# Designing a minibinder against a DUF6314 protein

The target is a DUF6314 domain-containing protein from an Alphaproteobacteria bacterium. The binding site lies mostly on its β-strands and includes some of the loops between them. All structures and binding effects described here are computed, not measured.

Target sequence: MMKEYFKVVREASDGARWEGVAELDGGRLVEKGAWVMANGTKTEGTVDMLWGTGDDDGVLKVVTAFGEHEYVLVESEDGWVGQYECGDDMYYVQTENWGGNGWTMQFEVEGPKKDGWQKVHYERQQGQ

Starting binder, 92 residues: GELVILLVKEKVKKGEVKGFEPRPVEYSFEFNGIKYSVEMLAKYEKDPEDDDLYLVINLKIKGENITEEVIKEAKESSKFFLEKNLLFVDVN

Predicted starting complex, target first:
């Protein structure tokens, strides 16, 4: 069984920052870490998602922890990109550097109630 | 103690993709030196009156001395996880 490990950093437009680790096993990505909010409050947690549940060439599906939200990334010249609606808001997703060192993701939300962004960096670690 | 409260009951948009098993989201926090654990429990419910499908998320809070302020903190942290880690936008 091959497991891949990553250091994960998430930065959000409101100043919150997540630091943690992730384990990828058979398309299941489990993150454990903590959010530190702009005011210094810290909340630890574990979340998971399923990566690569689609099997069309040039298409990648991601299913979030509850299985309620699925989004699709399509290969393009600027990397893997996608968009989806949630409520009345629109999310835009872009990823880069799916090579051997890890990847980054950028989420942007635009809508009547929410406007912001989040950047995520997954840095591959040596297996333990 | 242990307390279960409703966090979200939200109508599911027509055409949302499924093909999944709901999985709980778990986290913990400290409040006044006491550690609390929270499990977000999600399920889909069909409303028999209008045939709409709803996403229902309950919080299961565990810890000693669960006060109204602890409940407020659990709701706020759960909303934070929904918005940040799960990219779920609509929390009532």
């Amino acid at each position: 069984m091959m497991k891949e490990y990553f250091k994960v950093v998430r930065e959000a437009s409101d100043g919150a920052r997540w630091e943690g680790v992730a384990e990828l096993d058979g398309g299941r990505l489990v993150e454990k870490g903590a959010w530190v909010m702009a005011n210094g409050t810290k909340t630890e947690g574990t979340v998971d998602m399923l990566w690569g549940t689609g099997d069309d060439d040039g298409v990648l599906k991601v299913v979030t922890a509850f299985g309620e939200h699925e989004y699709v990334l399509v290969e393009s010249e600027d990397g893997w990109v996608g968009q989806y609606e949630c409520g009345d808001d629109m999310y835009y997703v872009q990823t880069e550097n799916w090579g051997g060192n890890g990847w980054t993701m950028q989420f942007e939300v635009e809508g009547p109630k929410k406007d912001g962004w989040q950047k995520v960096h997954y840095e591959r670690q040596q297996g333990q | 103690g242990e307390l279960v409260i409703l966090l979200v009951k939200e109508k599911v948009k027509k055409g949302e993709v499924k093909g999944f098993e709901p999985r709980p989201v778990e986290y913990s926090f400290e409040f006044n030196g006491i550690k609390y654990s929270v499990e977000m429990l999600a399920k889909y419910e069909k409303d028999p009156e209008d045939d709409d499908l709803y996403l229902v998320i309950n919080l299961k809070i565990k810890g000693e001395n669960i006060t109204e302020e602890v409940i407020k903190e659990a709701k706020e942290s759960s909303k934070f996880f929904l918005e940040k880690n799960l990219l779920f936008v609509d929390v009532n």

At the start, the binder's second strand pairs with the target's backbone at Glu44 and Thr46. Its helix lies against target Trp18, Trp35 and Met37, and the loop after the helix reaches target Tyr91 and Phe107. Each mutant is made from the running best and compared with it.

## The helix end and the following loop

The first mutant combines E26D and L87M. Binder Glu26 pairs through its backbone with target Thr46, and Leu87 rests on target Tyr91 and Phe107. The modelled interaction is essentially unchanged, and neither mutation is kept. Both new residues retain these contacts, probably because backbone pairing tolerates a shorter side chain and methionine is hydrophobic like leucine.

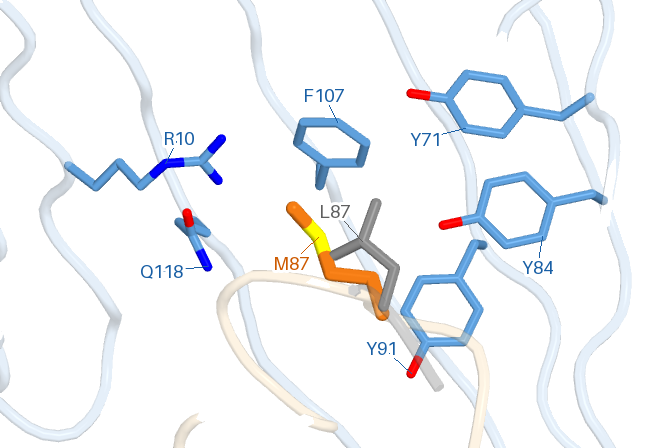
L87M near target Tyr91 and Phe107, with the old side chain gray, the new one orange and target residues blue. Only one of the repeated predictions is pictured each time, with dashes for its possible hydrogen bonds; only those that persist from model to model count as bonds in the text.

K84S and L87R come next. Binder Lys84 lies against target Ala12 and Trp35 and forms a salt bridge with Asp14, while Leu87 sits on target Tyr91 and Phe107. This mutant is predicted to bind far more tightly and becomes the running best. Ser84 hydrogen-bonds to target Gln118, and Arg87 lies against target Phe66. The loop rearranges, placing binder Leu86 against target Met49, Tyr71 and Phe107, and binder Phe88 among target Tyr71, Tyr84, Tyr91 and Phe107. This hydrophobic packing may explain the gain, though neither mutation can be credited separately.

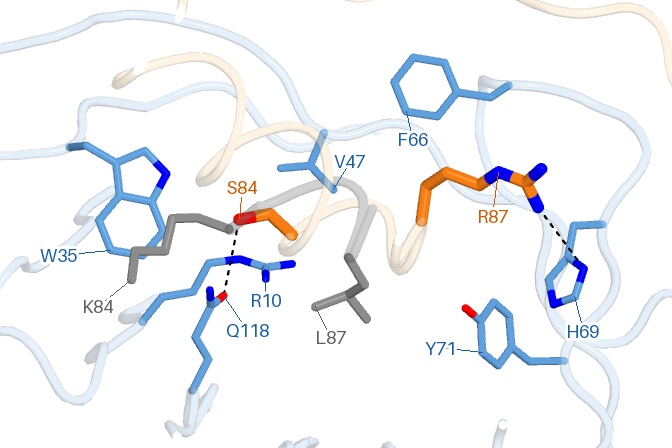
K84S and L87R, with target Val47, Phe66 and Gln118.

## Around target Phe66 and Glu68

L55E replaces a leucine on the binder's fourth strand that has no consistent target contact in the running best. The modelled interaction gets much weaker, and the mutation is dropped. Glu55 only grazes target Phe66, and binder Tyr44 and Ile57 lose their contacts with that residue. A charge may disturb the nonpolar surface that receives the ring.

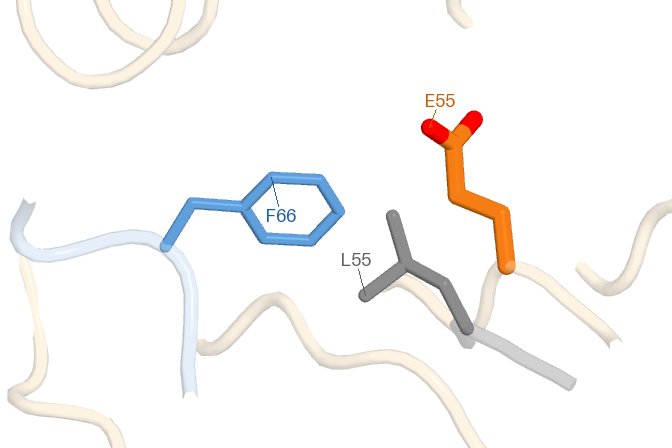
L55E beside target Phe66, with the old binder overlaid on the new pose.

V17A and K18Y alter a binder loop where Val17 leans on target Glu68 and Lys18 brushes Glu68 and Glu70. The pair is predicted to be harmless but brings no gain, so it is left behind. Ala17 loses the contact and Tyr18 only skims Glu68, suggesting that these peripheral positions contribute little.

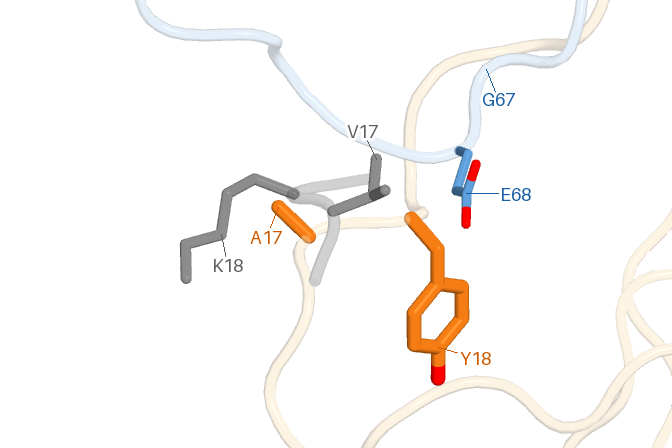
V17A and K18Y near target Gly67 and Glu68, with the old binder overlaid on the new pose.

## The aromatic patch at target Tyr91

L82T and F88N replace two hydrophobic binder residues. Leu82 touches target Phe66, and Phe88 occupies the aromatic patch around target Tyr91. The result is expected to be a weaker binder and is set aside. Thr82 still reaches Phe66. Asn88 contacts target Cys86 and Tyr91 and hydrogen-bonds to Asp89, but leaves the rest of the patch. Lost nonpolar packing is a plausible cause, although either mutation could contribute.

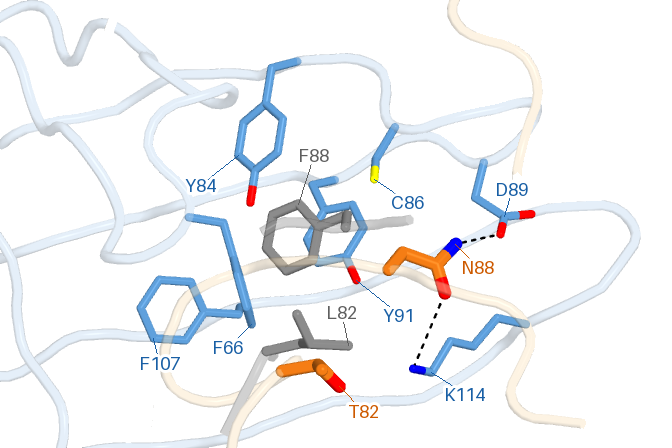
L82T and F88N, with target Phe66, Cys86, Asp89 and Tyr91.

F88W alone enlarges the ring that contacts target Tyr71, Tyr84, Tyr91, Val93 and Phe107. It is predicted to be harmful and is not kept. Trp88 stays on Tyr91, adding a backbone hydrogen bond, but turns toward target Val109 and Lys114. Binder Ser84 also loses its bond to target Gln118. In this sequence context, the new contacts apparently fail to repay those given up.

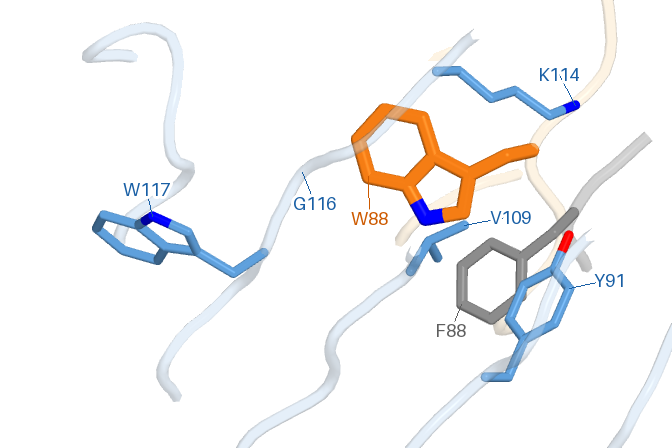
F88W near target Tyr91, Val109 and Lys114, with the old binder overlaid on the new pose.

## The binder's sheet and helix

One mutant brings together S28F, E30R, I57T and L82K. Binder Ser28 pairs through its backbone with target Glu44, Glu30 has no lasting contact, and Ile57 and Leu82 both press on target Phe66. Predicted binding is much weaker, and all four are discarded. The complex cannot be modelled with confidence, so no new contacts can be described. Polar and charged groups beside Phe66 are a possible cause, but the individual effects are unknown.

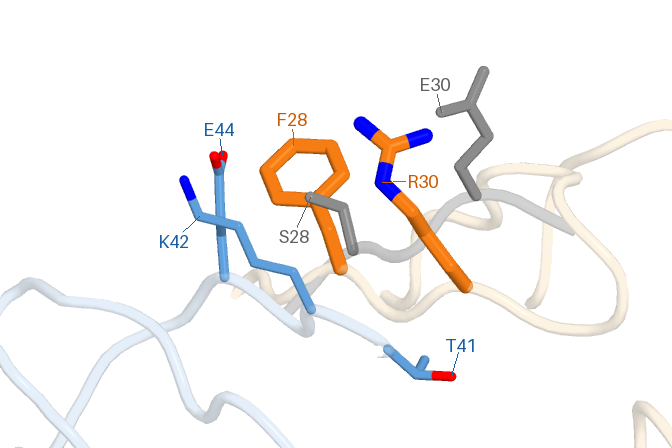
S28F and E30R near target Thr41, Lys42 and Glu44, with the mutant overlaid on the earlier pose.

Another combines K62I, F80Y, L86G and R87Y. Binder Lys62 has no regular target partner, and Phe80 lies on target Asp14, Ala16, Trp35 and Met37. Leu86 fits against target Met49, Tyr71, Met105 and Phe107, while Arg87 touches target Phe66. The modelled interaction holds level, and the running best stays. Tyr80 adds a hydrogen bond to Asp14 and packing on target Ala12, whereas Gly86 retains only a backbone bond to Tyr71. Tyr87 stays on Phe66, and Ile62 finds no partner. Gains and losses may cancel.

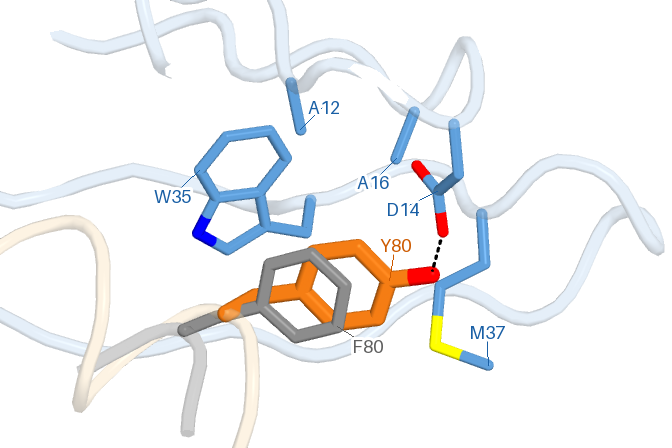
F80Y among target Ala12, Asp14, Ala16, Trp35 and Met37.

R23N is paired with I57M. Binder Arg23 forms a salt bridge with target Asp48 and lies along Leu50 and Ala65, though it is also near the like-charged target Arg28. Binder Ile57 touches target Phe66. The mutant is predicted to bind more weakly and is not retained. Met57 preserves the Phe66 contact, but Asn23 keeps only a backbone bond to Ala65. The missing salt bridge and packing are likely reasons, though methionine may also fit less well.

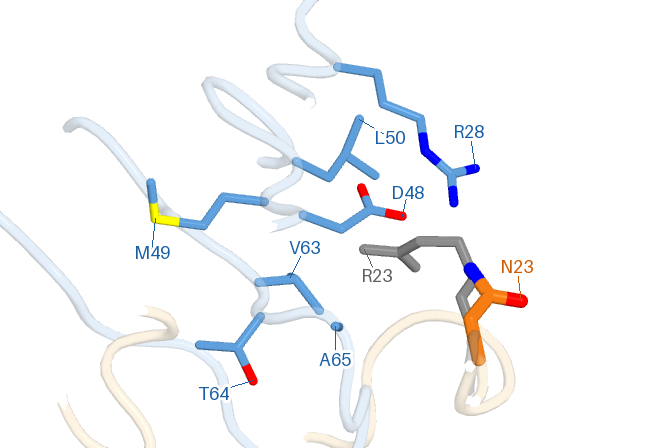
R23N near target Arg28, Asp48, Leu50 and Ala65.

K13S, F80Y, R87L and F88W are then made together. Binder Lys13 has no stable contact, Phe80 lies by target Asp14 and Trp35, Arg87 touches target Phe66, and Phe88 sits in the Tyr91 patch. The modelled interaction gets stronger, making this the running best. Tyr80 hydrogen-bonds to Asp14, Leu87 rests on Phe66, and Ser13 just reaches target Glu85. Trp88 contacts target Tyr91, Phe107 and Val109, including the Phe107 it missed when introduced alone. The value of tryptophan here seems to depend on the accompanying mutations, and no single one can claim the gain.

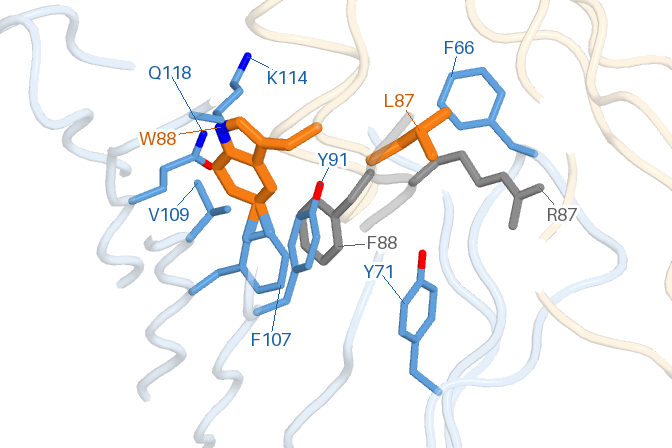
R87L and F88W, with target Phe66, Tyr91, Phe107 and Val109.

## The rim of the interface

E73T shortens a binder helix residue that touches and hydrogen-bonds to target Thr41. The change is predicted to be harmless, without benefit, and is not adopted. Thr73 hardly reaches Thr41, so the hydrogen bond appears dispensable, perhaps because water can substitute for it.

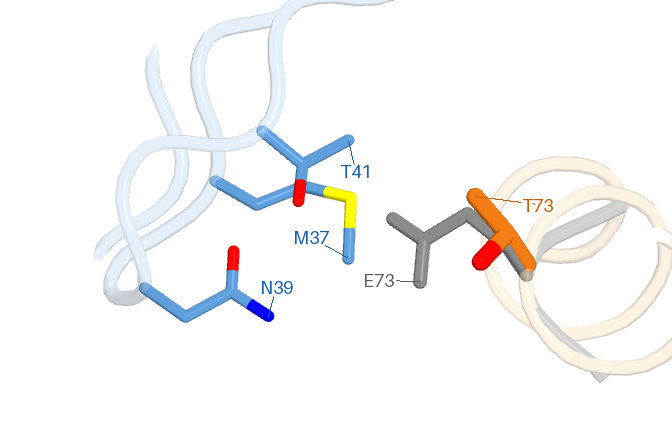
E73T near target Met37, Asn39 and Thr41.

F20R replaces a binder loop ring that lies on target Thr53 and Val63, at a position whose backbone pairs with target Glu68. Predicted binding stays about the same, and Phe20 remains. Arg20 settles against target Leu50 instead, suggesting that this loop has more than one acceptable arrangement.

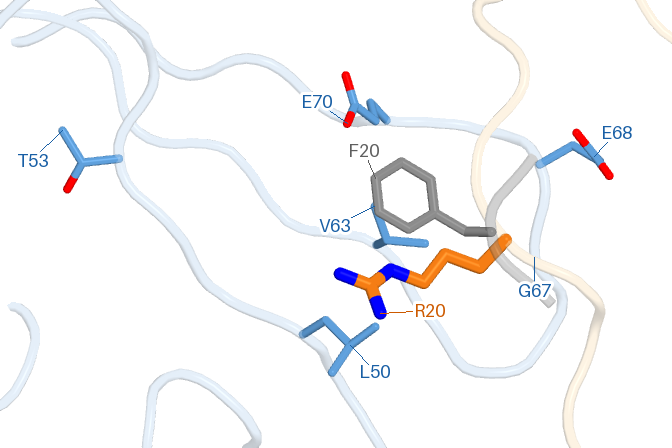
F20R, with target Leu50, Thr53, Val63 and Glu68.

K14E reverses the charge of a binder loop residue with no persistent target contact. The modelled interaction is little changed, and the mutation is not carried forward. Glu14 also finds no partner, which probably explains the tolerance.

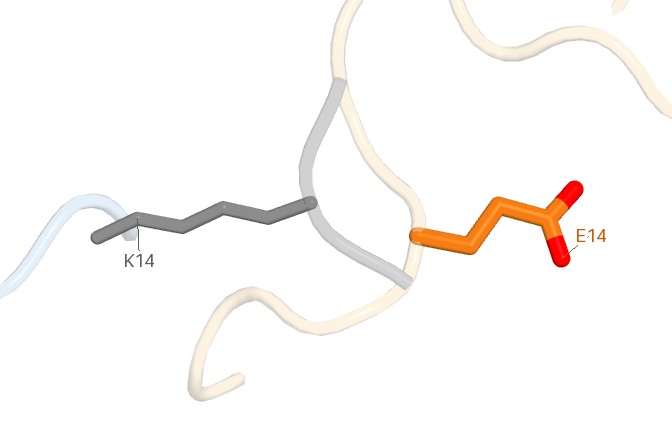
K14E, with no target residue close enough to be drawn.

## Along the helix

S78A changes a binder helix residue that likewise lacks a steady target contact. The mutant is expected to be a stronger binder and takes over as the running best. Ala78 gains no contact of its own. Elsewhere, binder Glu10 forms a salt bridge with target Lys114, Phe20 reaches target Phe66, and Tyr80 reaches target Ala12. Alanine favors helices more than serine does, so an indirect effect on helix stability or packing is plausible.

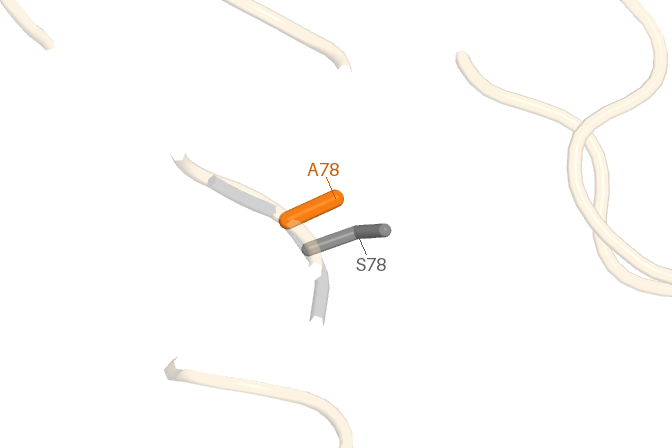
S78A, with no target residue close enough to be drawn.

E73R reverses the charge of binder Glu73, which now hydrogen-bonds to target Asn39 and Thr41. The modelled interaction gets weaker, so glutamate stays. Arg73 touches Thr41 but makes neither bond, and binder Tyr80 loses contact with target Ala12 and Gln118. Since threonine was tolerated earlier, arginine's bulk or positive charge may matter more than the missing bonds.

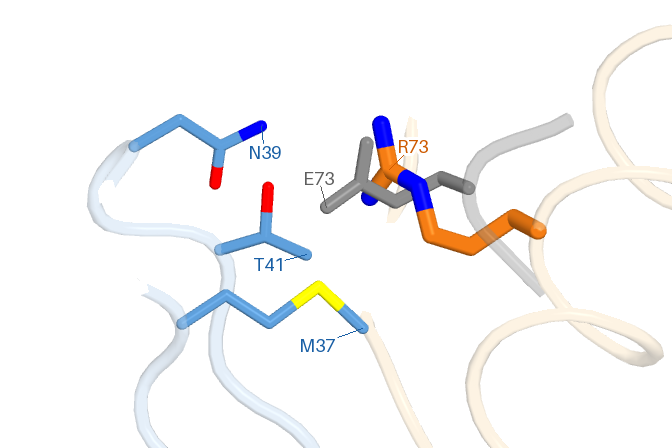
E73R near target Met37, Asn39 and Thr41.

E10P, F20Y, S28N and S84Y span the interface. Binder Glu10 pairs with target Lys114, Phe20 lies on target Ala65, Phe66 and Gly67, and Ser28 bonds through its backbone to target Glu44. Ser84 touches target Val47 and hydrogen-bonds to Gln118. The combination is predicted to be harmful and is dropped. The binder shifts on the target: Pro10 loses the salt bridge, Tyr20 moves to target Leu50 and Val63, and Asn28 keeps the backbone pairing. Tyr84 lies against target Ala12, Trp35 and Gln118, while binder Tyr80 loses Ala12. Crowding at position 84 may contribute, but the mutations cannot be separated.

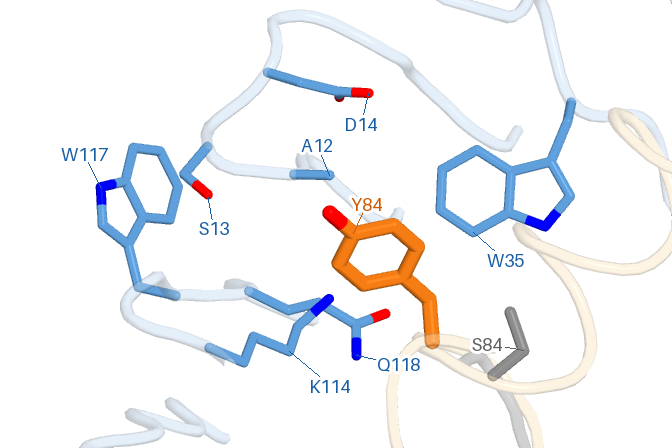
S84Y near target Ala12, Trp35 and Gln118.

## The whole interface

The best design is the S78A mutant, which carries K13S, S78A, F80Y, K84S and F88W relative to the start, with position 87 back at leucine. It is predicted to bind far more tightly than the starting binder, and its interface is modelled with confidence.

Final binder: GELVILLVKEKVSKGEVKGFEPRPVEYSFEFNGIKYSVEMLAKYEKDPEDDDLYLVINLKIKGENITEEVIKEAKESAKYFLESNLLWVDVN

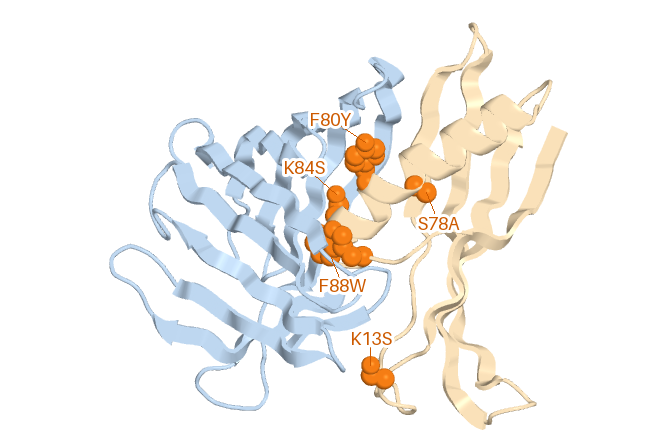
The final complex, with the target pale blue, the binder pale orange and side chains that differ from the start as orange spheres.

The predictions favor a nonpolar cradle for target Phe66, formed by binder Val25, Met40, Ala42, Ile57, Leu82 and Leu87, alongside backbone pairing between binder Ser28 and target Glu44. On the helix, they favor aromatic rings at 80 and 81 against target Trp35, with Tyr80 bonding to target Asp14, plus alanine at 78 and a small polar residue at 84 near target Gln118. In the following loop, Leu86 covers target Met49 and Phe107, and position 88 suits an aromatic ring on target Tyr91, with tryptophan favored only in combination. Binder Arg23 and Glu10 supply charges complementary to target Asp48 and Lys114.

Binder positions 14, 17, 18 and 20 appear tolerant. The predictions argue against glutamate at 55 and arginine at 73. Less certainly, because these came in combinations, they disfavor polar replacements at 57, 82 and 88, shortening Arg23, and a bulky residue at 84.